# Tuning a minibinder against a nuclear transport factor 2 family protein

The target is a nuclear transport factor 2 family protein from Pseudomonadota, possibly a single domain of it. The site is a helical surface near its N-terminus, together with neighbouring loops.

Target sequence: MSEEQAISAVVHLYVDGMAFANEGALRKAFHPSASIVGNSGDAVEWLTRDAFIASIVREGAAPPDAQPLMEVEMVHITGDVASVKVIDEFAGARYSDYLSLLKVDGRWLIVNKVWHRHG

Starting binder, 70 residues: MEFESDEEVLEYFNELARELFEDDEEEYREKRELNRKYFDQAKGKGKAARYRLAVFAAVDLDVDPEYVFQ

The binder's third helix makes much of the contact. Its Tyr51 rests on target His12, while Arg52 lies against target Asp16 and Phe20. Binder Phe56 covers target Asp16, Gly17, Phe20, Asn22 and Ala25, and binder Val59 meets target Gly24, Ala25 and Lys28.

All structures and binding effects here are computed predictions, not experimental findings. Each trial makes its replacements on the best design so far, called the parent.

## Trial 1: Position 52

With lysine in place of arginine 52, the binder is predicted to be far looser than the parent. Arg52 packs against target Asp16 and Phe20 and hydrogen bonds to the target's Pro64 backbone, whereas the variant cannot be placed reliably. Lysine keeps the positive charge, so arginine's reach and flat guanidinium group probably matter more than charge alone.

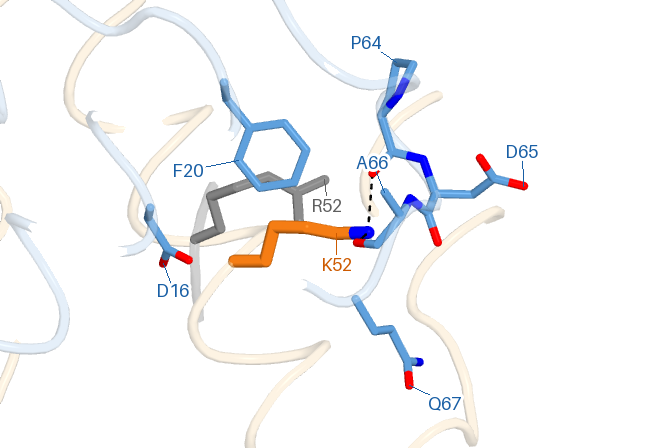
Arginine 52 to lysine, with the old side chain gray, the new one orange, and target Asp16, Phe20 and Pro64 to Gln67 blue. Only one of the repeated predictions is pictured each time, with dashes for its possible hydrogen bonds; the description keeps to bonds found in a majority of the models.

## Trial 2: Position 51

The predicted affinity conferred by tyrosine 51 to arginine about equals that of the parent. Either side chain lies against target His12, suggesting some tolerance here. Elsewhere, binder Tyr38 loses its hydrogen bond to target Asn22. The replacement is not kept.

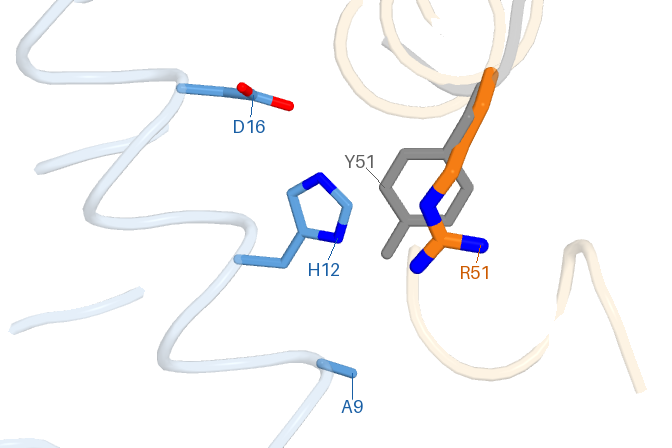
Tyrosine 51 to arginine beside target Ala9, His12 and Asp16.

## Trial 3: Positions 52 and 63

Arginine 52 to isoleucine and valine 63 to glutamine, applied together, yield a much looser binder in the model. Val63 only grazes target Lys28, while Arg52 is well engaged. The variant has no dependable binding mode, plausibly because isoleucine lacks arginine's length and polar tip, though the two effects are not separated.

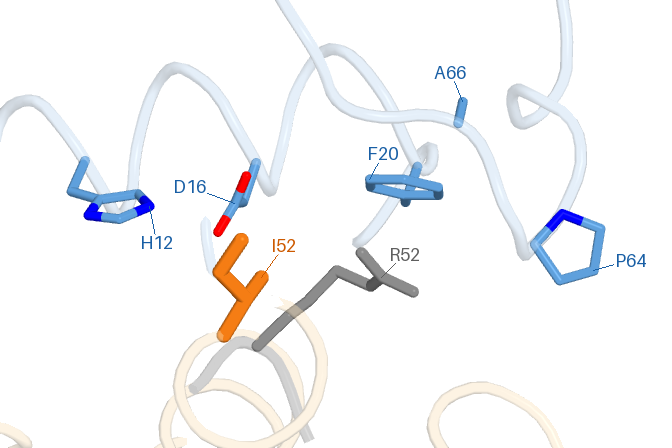
Arginine 52 to isoleucine, laid onto the parent's pose, near target Asp16, Phe20 and Pro64.

## Trial 4: Positions 52 and 59

The variant with arginine 52 to isoleucine and valine 59 to alanine is expected to bind far less avidly than the parent. Its placement is uncertain. Both replacements shorten interface side chains, so support could be lost around target Phe20, target Ala25 or both.

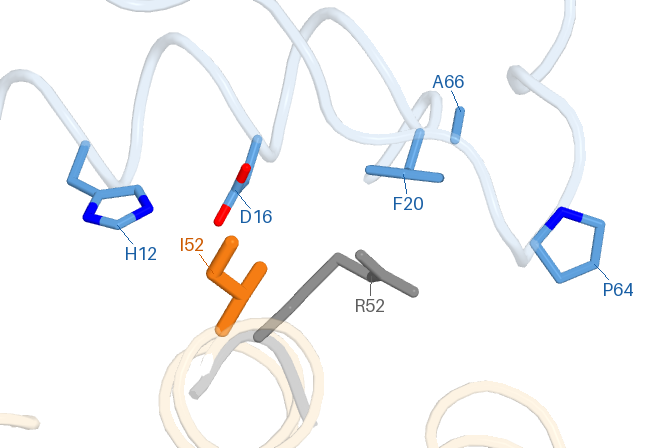
Arginine 52 to isoleucine, overlaid on the parent's pose, with target His12, Asp16, Phe20 and Pro64.

## Trial 5: Positions 41 and 59

Glutamine 41 to valine plus valine 59 to aspartate sends predicted binding sharply down from the parent. Gln41 only brushes target Pro64, whereas Val59 sits against target Gly24, Ala25 and Lys28. Aspartate might seem a good partner for that lysine, but stripping water from a carboxylate in a packed spot is costly. That remains a guess, since two residues change and no convincing complex emerges.

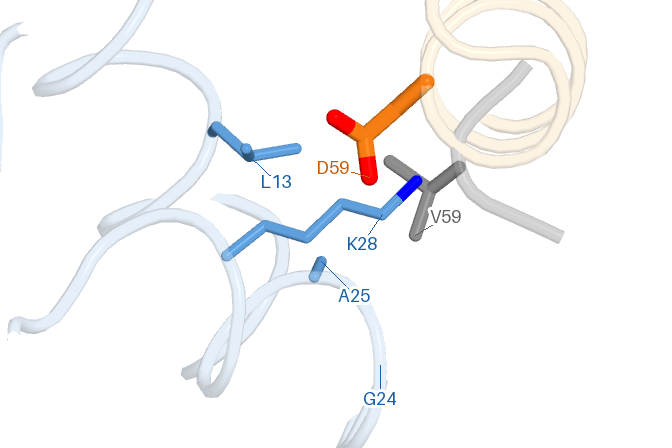
Valine 59 to aspartate among target Leu13, Gly24, Ala25 and Lys28.

## Trial 6: Positions 52 and 65

Modelled binding with arginine 52 to valine and proline 65 to tyrosine worsens greatly. The parent's Pro65 leans on target Lys28, but the variant's contacts cannot be read with confidence. A short valine is unlikely to span target Asp16 and Phe20 as arginine does, although the bulky tyrosine may also contribute.

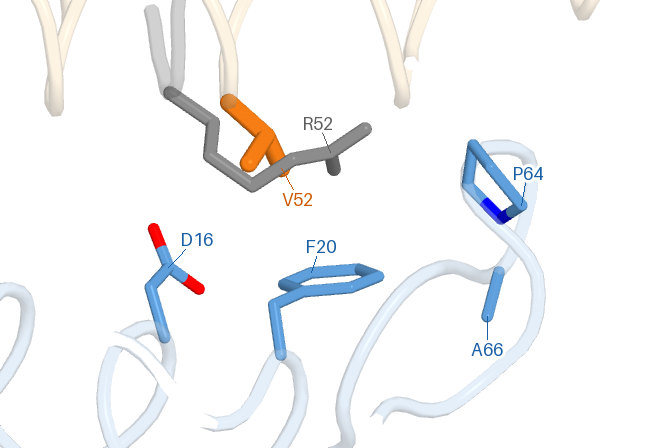
Arginine 52 to valine facing target Asp16, Phe20, Pro64 and Ala66.

## Trial 7: Positions 45 and 59

After changing lysine 45 to isoleucine and valine 59 to lysine, the binder is predicted to be much looser than the parent. Lys45 originally lies on target Pro64 and Asp65, and the variant finds no clear seat. Lys59 would bring a long, positive side chain up against target Lys28, a plausible problem, but the isoleucine's share is unknown.

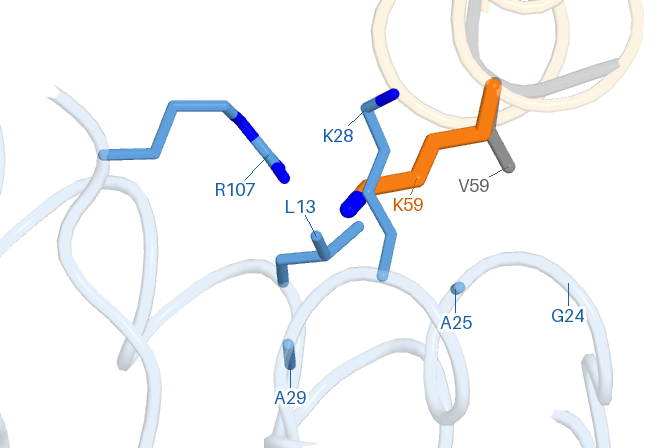
Valine 59 to lysine, laid onto the parent's pose, near target Gly24, Ala25 and Lys28.

## Trial 8: Position 55

The computed affinity conferred by valine 55 to phenylalanine trails that of the parent. Val55 hardly reaches target Leu13, so a larger hydrophobic group could in principle add packing. Instead the docking becomes uncertain, which suggests that a rigid ring does not fit the available space.

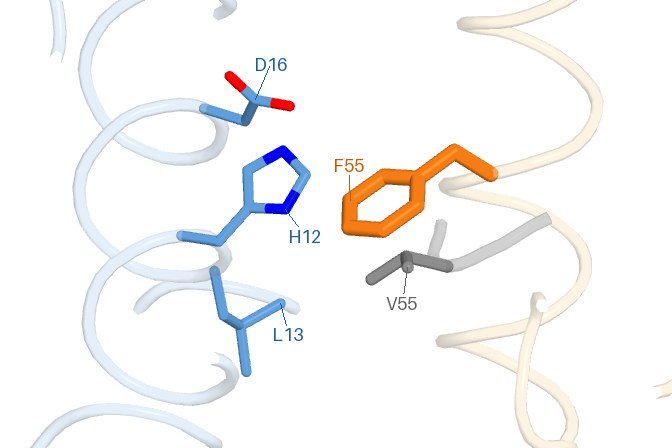
Valine 55 to phenylalanine beside target His12, Leu13 and Asp16.

## Trial 9: Positions 35, 56 and 65

Asparagine 35 to leucine, phenylalanine 56 to tyrosine and proline 65 to leucine together yield a far looser predicted binder. Asn35 has no lasting target contact and Pro65 touches target Lys28, while Phe56 fills the middle of the site. An added hydroxyl may be hard to accommodate over target Gly17 and Ala25, but without a trustworthy complex or a single replacement, the cause stays open.

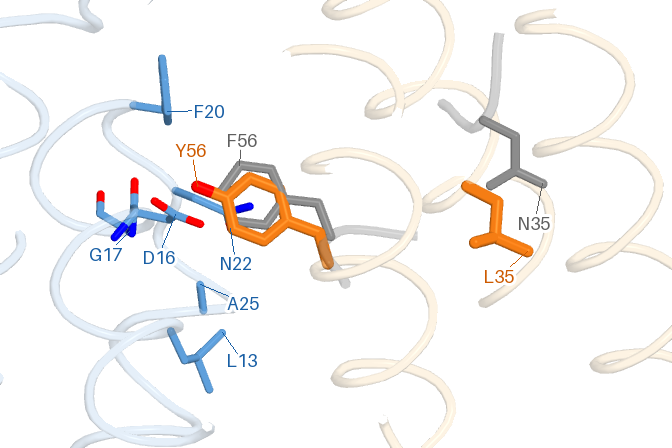
Phenylalanine 56 to tyrosine and asparagine 35 to leucine, with target Gly17, Phe20, Asn22 and Ala25.

## Trial 10: Positions 41, 45 and 52

The variant combining glutamine 41 to valine, lysine 45 to histidine and arginine 52 to histidine is expected to bind much less avidly than the parent. All three original residues touch target Pro64 to some degree, and the new arrangement is unresolved. Histidine is shorter than arginine and mostly uncharged, so the result is consistent with the other losses of Arg52.

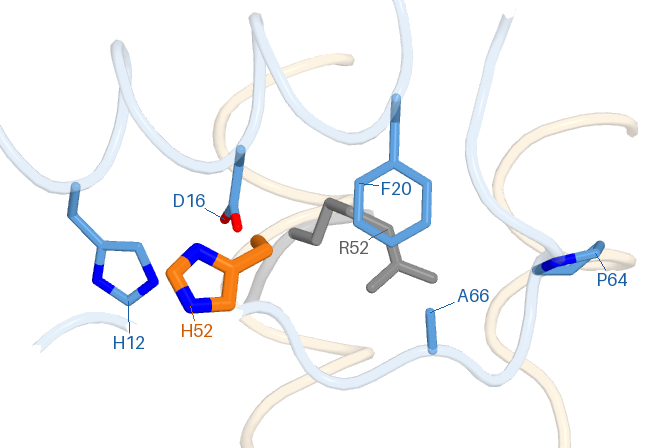
Arginine 52 to histidine, overlaid on the parent's pose, near target Asp16, Phe20 and Pro64.

## Trial 11: Positions 38 and 56

Tyrosine 38 to tryptophan with phenylalanine 56 to leucine takes computed binding far below the parent's. Tryptophan may not reproduce Tyr38's hydrogen bond to target Asn22, and leucine lacks the broad aromatic surface that Phe56 offers target Phe20 and its neighbours. Either could explain why the model settles on no reliable orientation.

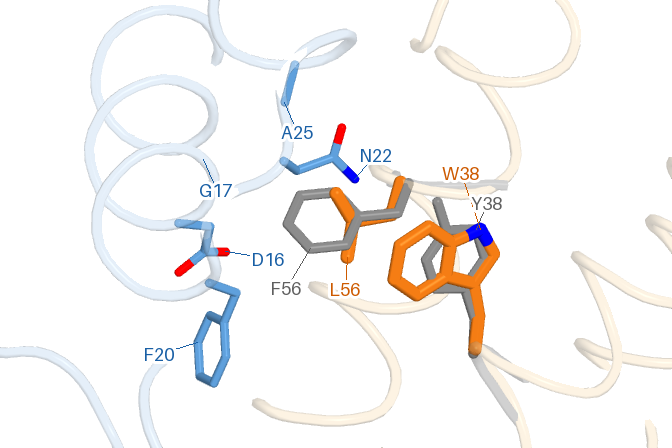
Phenylalanine 56 to leucine and tyrosine 38 to tryptophan, laid onto the parent's pose, with target Phe20, Asn22 and Ala25.

## Trial 12: Position 59

Predicted binding with valine 59 to leucine worsens, and the binder's placement becomes doubtful. Leucine preserves hydrophobic character but extends farther. Target Gly24 and Ala25 are so small that the helices can approach closely, which probably suits the compact valine. The starting design is still the parent.

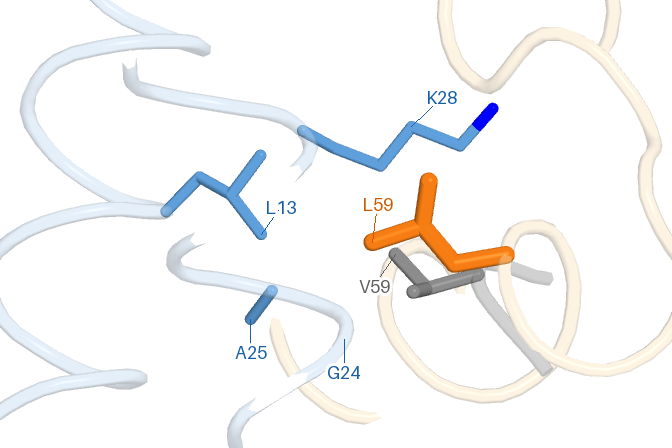
Valine 59 to leucine against target Leu13, Gly24, Ala25 and Lys28.

## Trial 13: Position 45

With lysine 45 changed to leucine, the binder is predicted to be tighter than the parent. Both residues pack against target Pro64 and Asp65, so the contacts alone do not explain the gain. A reasonable inference is that a branched, nonpolar side chain suits the proline ring better than a flexible, charged one. Leu45 is carried forward.

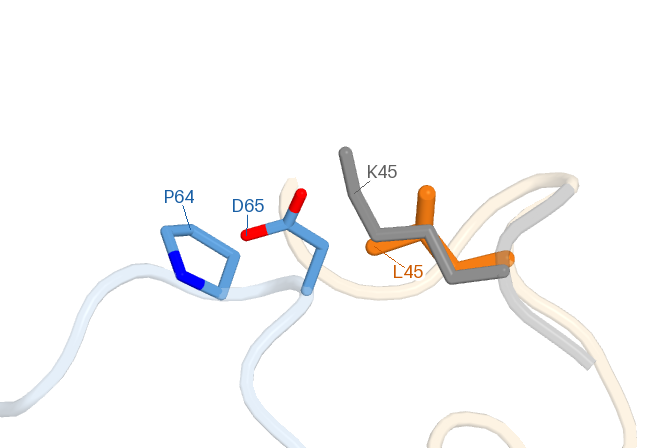
Lysine 45 to leucine beside target Pro64 and Asp65.

## Trial 14: Positions 42 and 65

The modelled affinity conferred by alanine 42 to phenylalanine and proline 65 to leucine exceeds that of the parent. Ala42 makes no consistent contact, but Phe42 reaches target Phe20 and Pro64, both good partners for an aromatic ring. Position 65 trades packing on target Lys28 for a glancing touch on target Leu13.

Binder Arg52 also exchanges its hydrogen bond to the target's Pro64 backbone for a salt bridge with target Asp16, and binder Val63 gains a backbone hydrogen bond to target Lys28. The new aromatic packing is an attractive explanation, though neither replacement is tested alone. Both join the parent.

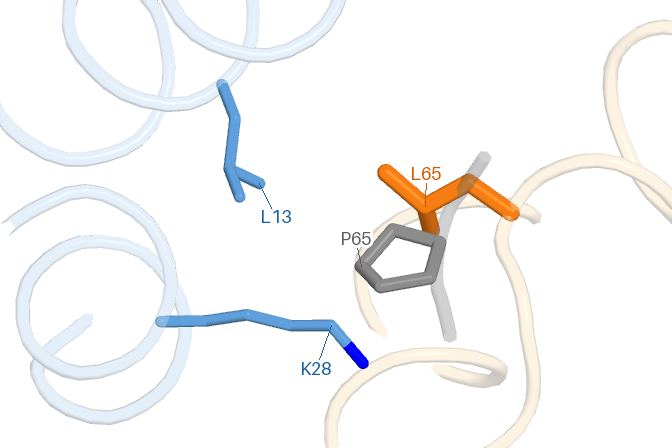
Proline 65 to leucine near target Leu13 and Lys28.

## Trial 15: Position 45

Leucine 45 to lysine, applied to this parent, yields a looser binder in the prediction. Lysine keeps contact with target Pro64 but no longer with Asp65. Binder Gln41 and Tyr51 lose their packing on target Pro64 and His12 respectively, and binder Val63 loses its backbone hydrogen bond. A new hydrogen bond from Arg52 to the target's Ala66 backbone apparently does not compensate. Leucine, now favored in two backgrounds, stays.

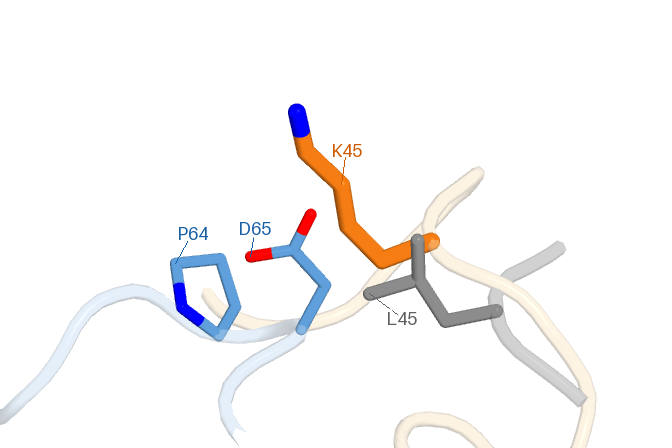
Leucine 45 to lysine beside target Pro64 and Asp65.

## Trial 16: Position 60

The aspartate 60 to lysine variant is expected to bind far less avidly than the parent. Asp60 has no persistent target contact and the variant cannot be docked with confidence, so contacts offer no explanation. Reversing the charge might disturb the binder's own fold or its electrostatic fit to the target.

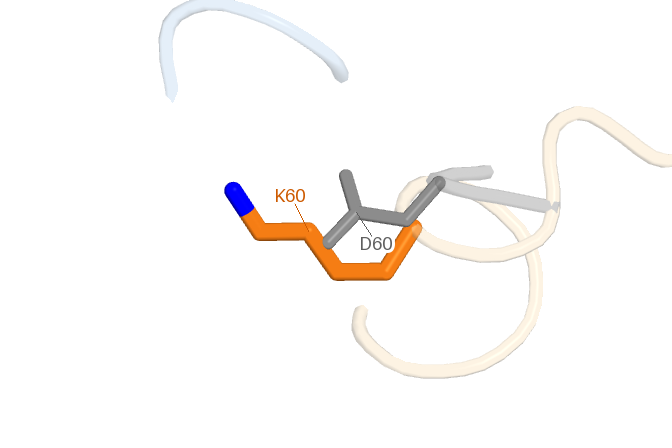
Aspartate 60 to lysine, with no target residue close enough to be drawn.

## Trial 17: Positions 45 and 63

Leucine 45 to lysine plus valine 63 to leucine leaves predicted binding about level with the parent. Lys45 again packs only on target Pro64, and Leu63 retains the backbone hydrogen bond to target Lys28.

Binder Gln41 and Arg52 gain hydrogen bonds to the target backbone at Phe20 and Ala66, while giving up packing on target Pro64 and Asp16, respectively. Binder Val59 picks up target Leu13, and binder Tyr51 leaves target His12. Since Lys45 alone is unfavorable, Leu63 seems to offset its cost, but neither replacement is kept.

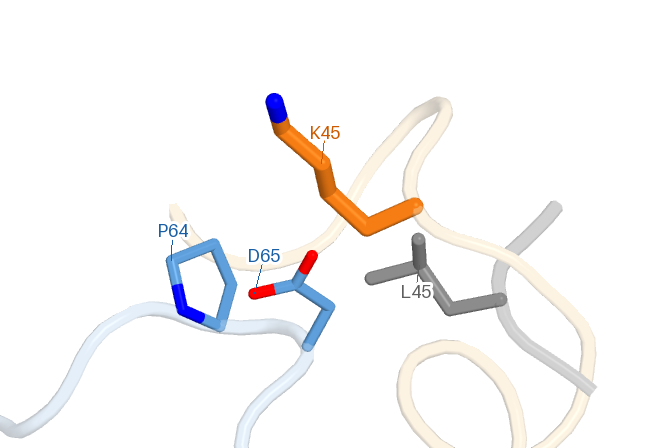
Leucine 45 to lysine with target Pro64 and Asp65.

## Trial 18: Positions 27, 51 and 69

Computed binding with glutamate 27 to serine, tyrosine 51 to arginine and phenylalanine 69 to leucine improves. Arg51 preserves the packing on target His12 and adds a hydrogen bond to it. Leu69 rests on target Ala9 as phenylalanine does, position 27 has no stable target contact either way, and binder Val63 loses its backbone hydrogen bond to target Lys28.

The bond to His12 may help, but Arg51 alone is neutral on the earlier parent in trial 2, so the gain cannot be assigned to it. All three replacements are kept.

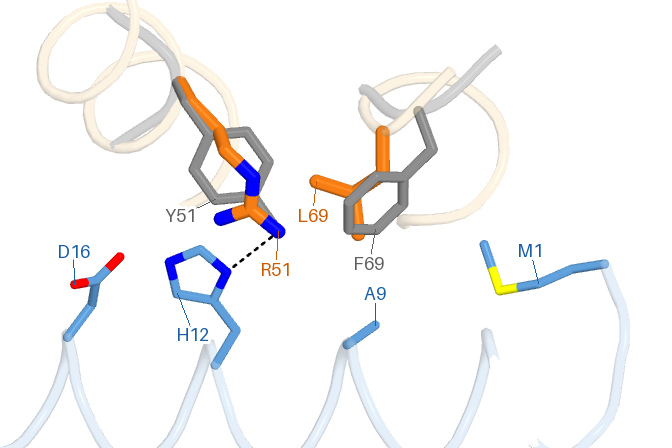
Tyrosine 51 to arginine and phenylalanine 69 to leucine, with target Met1, Ala9, His12 and Asp16.

## What this target wants from a binder

The best design comes from trial 18. It carries Ser27, Phe42, Leu45, Arg51, Leu65 and Leu69, has a confidently modelled interface, and is predicted to bind far better than the start.

Final sequence: MEFESDEEVLEYFNELARELFEDDEESYREKRELNRKYFDQFKGLGKAARRRLAVFAAVDLDVDLEYVLQ

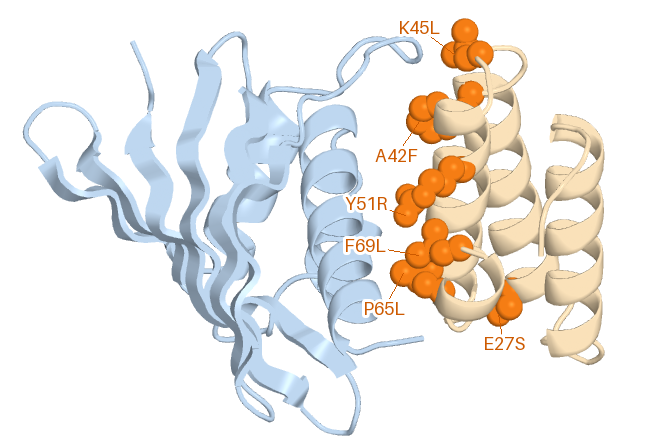
The final complex, with the target pale blue, the binder pale orange and side chains that differ from the start as orange spheres.

The predictions favor keeping the core of the binder's third helix. That means arginine at 52 to pair with target Asp16 and lie on Phe20, phenylalanine at 56 to cover the middle of the site, and a compact valine at 59 against target Gly24 and Lys28. Single replacements support the choices at 52 and 59, while the evidence for 56 comes only from combinations.

Beside that core, they favor nonpolar packing around target Pro64, most clearly from Leu45 and probably from Phe42. The best design also has polar partners for target Asn22, His12 and Lys28 in binder Tyr38, Arg51 and Asp62, although their individual worth is not established.

The predictions argue against replacing Arg52, even with lysine, against added bulk at 55 or 59, and against reversing the charge of Asp60 despite its lack of steady contact. Charged residues at 59 also look unfavorable, though they are tested only alongside other replacements.